# A nanobody meets TonB

The target is the energy transducer TonB, from Bacteroidota: MKWFKYIIITILLAFISNKFVYSQNQKTDNSDNIFVKVDSYPKFPGGEEKRIKFISKNLQYPQEAQDKNIMGTVYISFIVESDGKITNVKVNKGIGGGCDEEAVRVVKLMPNWIPAKSGGNNVRFQMIMPIRFYIKDNETKQ

The starting binder is a nanobody of 112 residues: EVQLVESGGGLVQAGGSLRLSCVASGITVSDNLIAWYRQPPGNERDWVATIFRGIILDADSVKGRFTVSRDNAKNTLYLQMNSLEPEDTATYYCWDFDNEIWGQGTLVTVSS

Predicted structure:
């Protein structure tokens, strides 16, 4: 009688756990997915002003790129995780001259972002950040 | 005393161009992070573009039409605005991120 109660409780707990894990895996496979449409996009902590300041103050124009007059836009992709961490930093489109590596370096220095939301939940979201390297000011001839 | 003085605004027809200037005093444009913002009528100020140490960041709404630049000898930041649209109607401001100072602004009106 007593061992039967224990066996029944153990089976029920395992049954519930397996069903819940299976159902959660079927329905929460989306928790590991990267969303492309969300209710709220990821935000840099403190807003766009803080993002502009962070990127501008930390980026350096590589000397090789300056010497070779390499200009253009580097596109960096990264994932803002559901906890706000930055992962999977990749050069989506580069220009060389050290600019690609510099852009990656600064993206990796970013603090945790406010994550994207979908259906009231924090979700993973892929960002693409353009960074334009431009040597000439308005007065291009010295 | 840090000051930012914008100029070059005015009335222009759609498709036209304007060049705005932001003259700084009390700081140098080369050593300070200064950006262009704009405030459309009845709306909040929106970031437009920034140039700092040879790196440009700009808003998607103006990409390809507006060019930020600077002249260190004149201690001046510029905004060249091309292919203007009525939606570009706003008061344009300089913002110094380091000292947290706004200029007085210059009004741009784009007529259709």

The site combines a helical stretch of TonB, from E48 to K57, the loop after it, and a strand, P130 to F133, that continues into a loop at Y134. The binder's CDR2 runs alongside the strand, while side chains from all three CDRs meet the helix. Numbering is sequential along each chain rather than by an antibody scheme.

Every structure here is modelled, and every binding effect is predicted from those models, not measured. Each step makes substitutions in the reference, the best binder so far.

## Step 1

Is a binder with I56→T, L57→A and F97→N predicted to gain or lose affinity? It is predicted to lose a great deal, and has no reliable pose.

In the reference, I56 lies against TonB's R132 and Y134, while L57 and F97 flank TonB's I52. Smaller or more polar replacements probably strip away hydrophobic contact, though their effects cannot be separated.

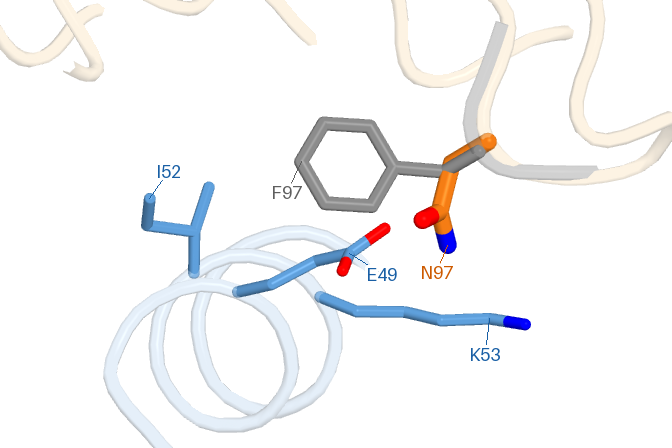
F97→N near TonB's E49, I52 and K53, with the old side chain gray, the new one orange and target residues blue. Each close-up shows one of several predicted models, with close polar atoms joined by dashes; some don't hold up in repeat predictions, and the text doesn't count them.

## Step 2

Are I51→K, G54→V and I55→W expected to increase affinity? No, a large decrease is expected, with no convincing complex.

The binder's I51 has no steady contact, but G54 forms a backbone hydrogen bond with TonB's Y134, and the binder's I55 nestles against TonB's L59, Q60 and F133. Valine could strain that backbone, or tryptophan could overfill the space.

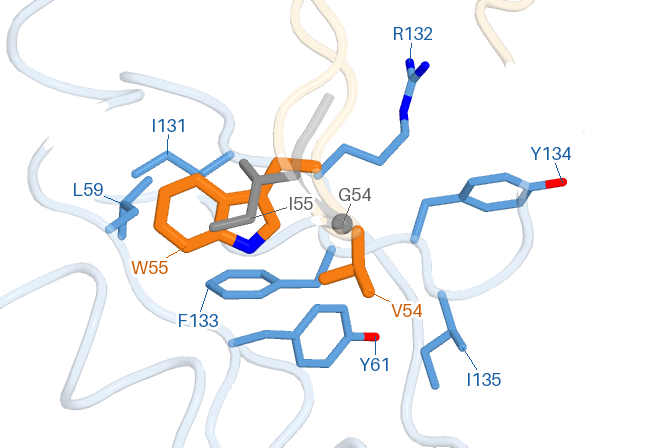
I55→W and G54→V beside TonB's L59, Y61, F133 and Y134.

## Step 3

Do L33→N, I56→W and W95→N improve or worsen binding? They are predicted to worsen it sharply, leaving the pose uncertain.

L33 rests on TonB's K53, S56 and K57, and W95 hydrogen-bonds to TonB's E49. Two asparagines offer the helix less nonpolar surface, while tryptophan may crowd the strand. Any of these could matter.

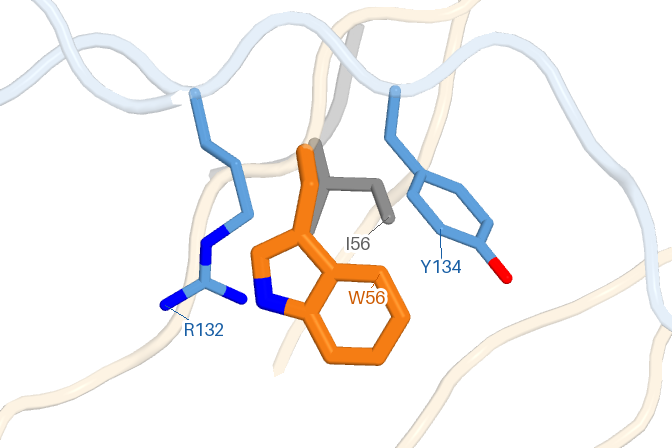
I56→W beside TonB's R132 and Y134.

## Step 4

What does L33→V alone do to complex formation? It is predicted to disfavour it strongly, and no dependable pose emerges.

Valine is still hydrophobic, but it is shorter and branches nearer the backbone. Leucine's reach may be needed to meet the hydrocarbon stems of TonB's K53 and K57.

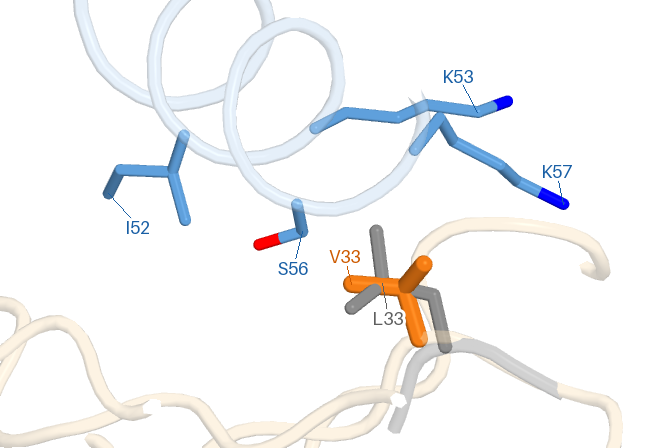
L33→V facing TonB's I52, K53, S56 and K57.

## Step 5

Do I51→L, F52→K and L57→A leave the binder better or worse than the reference? Much worse, by prediction, without a settled pose.

The binder's F52 covers TonB's S56 and K57, so lysine would bring positive charge to an already basic patch. Alanine would also give up leucine's packing against TonB's I52 and I55. Both explanations are plausible.

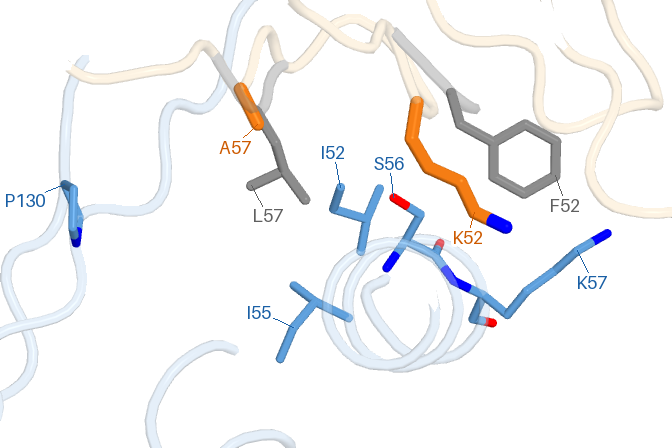
F52→K and L57→A near TonB's I52, I55, S56 and K57.

## Step 6

Is the E100→K variant expected to gain or lose affinity? Likely neither; the predicted affinity holds about steady.

Neither side chain touches TonB steadily, which may explain why a charge reversal in CDR3 matters so little. The starting binder remains the reference.

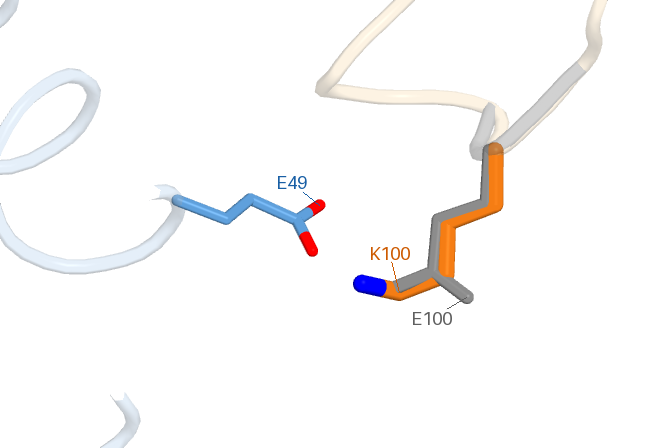
E100→K shown with TonB's E49.

## Step 7

Are I34→L, I51→K and E100→K expected to increase affinity? Yes, an increase is expected, and all three carry forward into a new reference.

Positions 34 and 100 have no steady contact before or after. But where I51 had none, K51 forms salt bridges with TonB's D137 and E139 and a hydrogen bond to the backbone of Y134. In the binder's framework, F66 and T67 gain hydrogen bonds to TonB's R132, and T67 leans on Y134. Meanwhile, W95 loses its hydrogen bond to TonB's E49.

A lysine meeting an acidic loop is an attractive explanation, but it is not tested alone, and it also appeared in the unsuccessful combination of step 2.

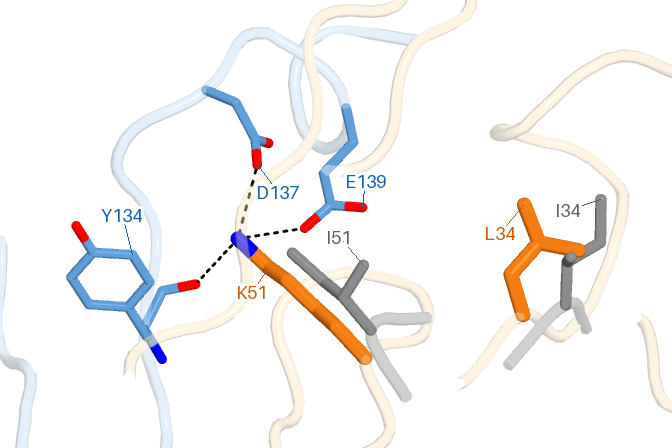
I51→K and I34→L shown with TonB's Y134, D137 and E139.

## Step 8

Does L33→V improve or worsen binding in this new background? It is predicted to worsen it greatly, again with no trustworthy pose.

In the reference, L33 still lies on TonB's K53, S56 and K57. The added contacts elsewhere apparently cannot compensate for shortening it.

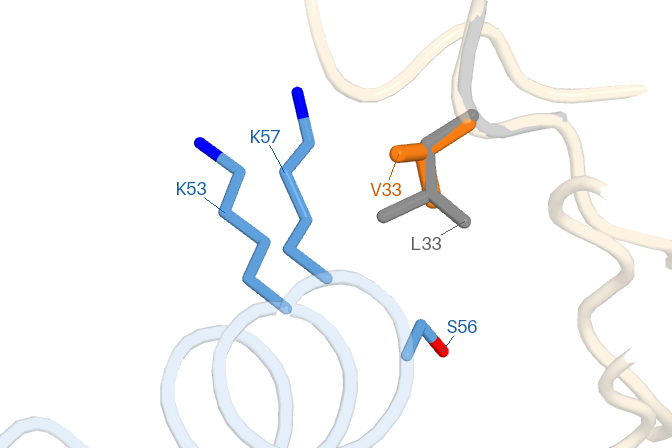
L33→V opposite TonB's K53, S56 and K57.

## Step 9

How does F97→Y affect complex formation? It is predicted to disfavour it heavily, and the binder cannot be placed reliably.

F97 sits among TonB's E49, I52 and K53. Tyrosine adds only a hydroxyl, which may lack room there or be buried without a hydrogen-bond partner.

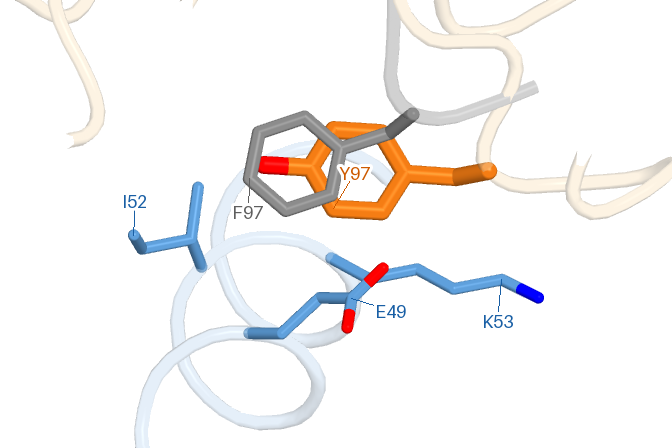
F97→Y among TonB's E49, I52 and K53.

## Step 10

Do T50→R, D58→Q and F97→H make a better or worse binder? A far worse one is predicted, with its placement unresolved.

Arginine puts a long, charged chain where T50 touches TonB's I52. Glutamine cannot reproduce D58's salt bridge to TonB's R132, and histidine makes the ring at 97 more polar. All three could contribute.

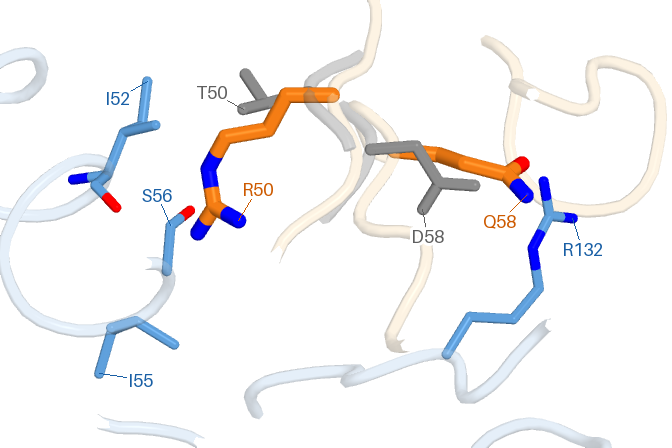
T50→R and D58→Q near TonB's I52, I55, S56 and R132.

## Step 11

Is a binder with T50→S, G54→P and L57→E predicted to gain or lose affinity? A steep loss is predicted, with no clear pose.

Serine drops a methyl group near TonB's I52. Proline restricts the backbone that pairs with TonB's Y134, and glutamate brings charge to where L57 meets TonB's I52, I55 and I131. The loss could stem from any of them.

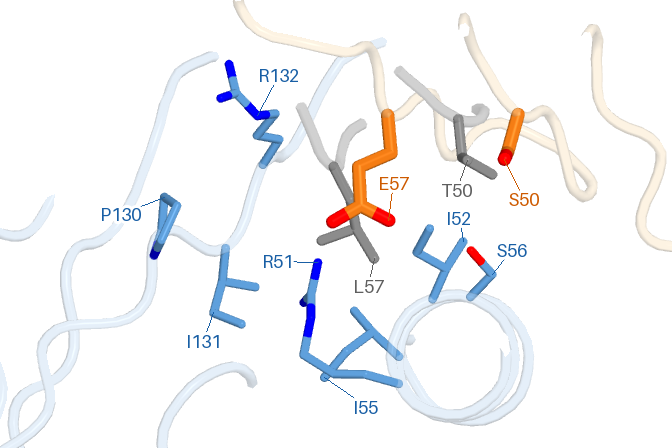
L57→E and T50→S beside TonB's I52, I55 and I131.

## Step 12

Should we expect higher affinity from L33→V, K51→I and G54→R? No, we expect a large fall, and no pose is convincing.

Isoleucine cannot keep K51's salt bridges to TonB's D137 and E139, and arginine may disturb the pairing with Y134. Yet L33→V alone already brings a large predicted loss, so we learn little about the other two.

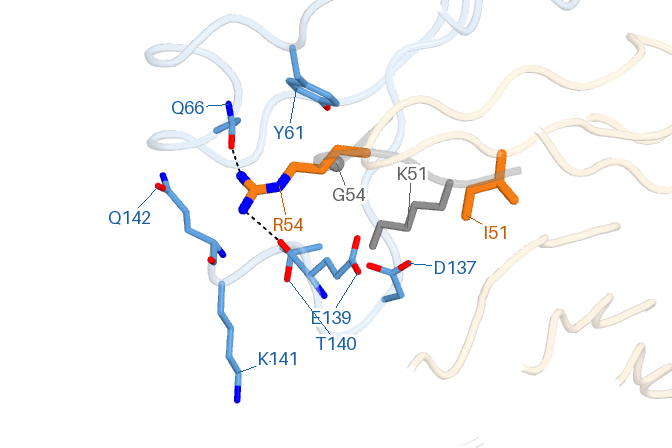
G54→R and K51→I near TonB's Y61, D137 and E139.

## Step 13

Does D98→F improve or worsen binding? It is predicted to improve it greatly, and the variant becomes the reference.

D98's salt bridge to TonB's K57 disappears, and F98 makes no steady contact. The binder's L33 and F52 also leave that lysine. Instead, F52 gains packing against TonB's I55 and L59, and W47 against TonB's E48.

Perhaps the binder settles into a better hydrophobic fit, but the contacts do not show why phenylalanine helps.

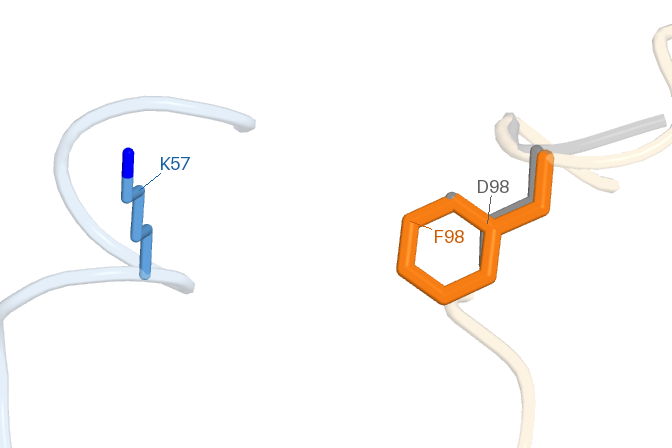
D98→F shown with TonB's K57.

## Step 14

What does R53→G do to complex formation? It is predicted to disfavour it severely, leaving no credible pose.

In the reference, the binder's R53 hydrogen-bonds to TonB's Q60 and to the backbone of S56 and L59, near the helix's end. Glycine removes the arginine's hydrogen-bond donors and may also loosen CDR2.

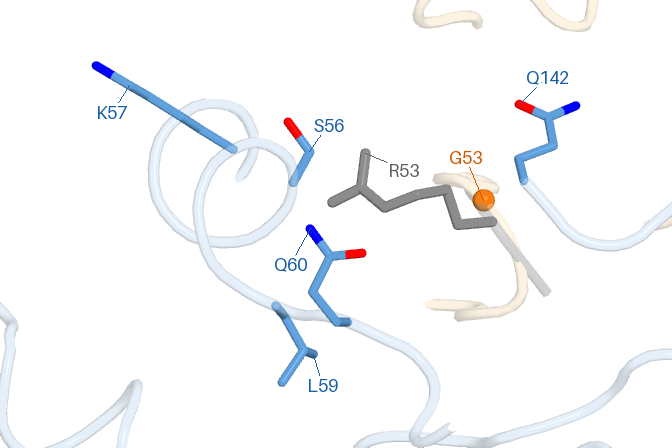
R53→G near TonB's S56, K57, L59 and Q60.

## Step 15

Do G54→E, I55→F and L57→F leave binding better or worse? Far worse, the prediction says, with the pose in doubt.

The binder's I55 fits against TonB's L59, Q60, Y61 and F133, and L57 against TonB's I55 and I131. Aromatic rings may be too bulky here, or glutamate may upset the backbone pairing at 54.

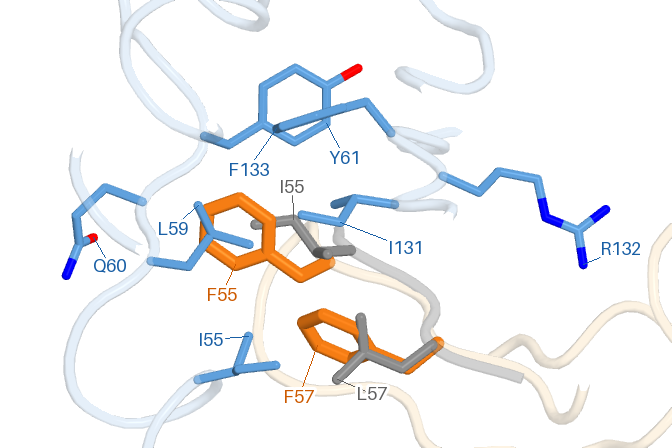
I55→F and L57→F beside TonB's I55, L59, Y61, I131 and F133.

## What TonB wants from a binder

The best design comes from step 13 and carries I34→L, I51→K, D98→F and E100→K. It is predicted to bind far better than the start, through a confidently modelled interface: EVQLVESGGGLVQAGGSLRLSCVASGITVSDNLLAWYRQPPGNERDWVATKFRGIILDADSVKGRFTVSRDNAKNTLYLQMNSLEPEDTATYYCWDFFNKIWGQGTLVTVSS

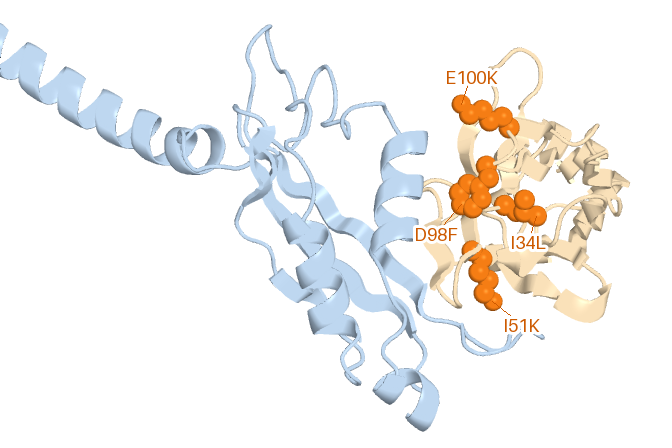
The final complex, with TonB pale blue, the binder pale orange and side chains that differ from the start as orange spheres.

Against the helix, the predictions favor the binder's L33 and F97, where even the similar valine and tyrosine fare badly, and R53 for its hydrogen bonds. They also favor phenylalanine over aspartate at 98, despite the lost salt bridge.

Along CDR2, they favor keeping small T50, aromatic F52, G54 and I56 for backbone pairing, aliphatic I55 and L57, and acidic D58 opposite TonB's R132. Lysine at 51 suits TonB's acidic D137 and E139. These preferences are less certain, because the positions changed only in combination.

Overall, the predictions favor preserving the close hydrophobic fit and strand pairing, and avoiding shorter, bulkier or more polar side chains at the packed positions.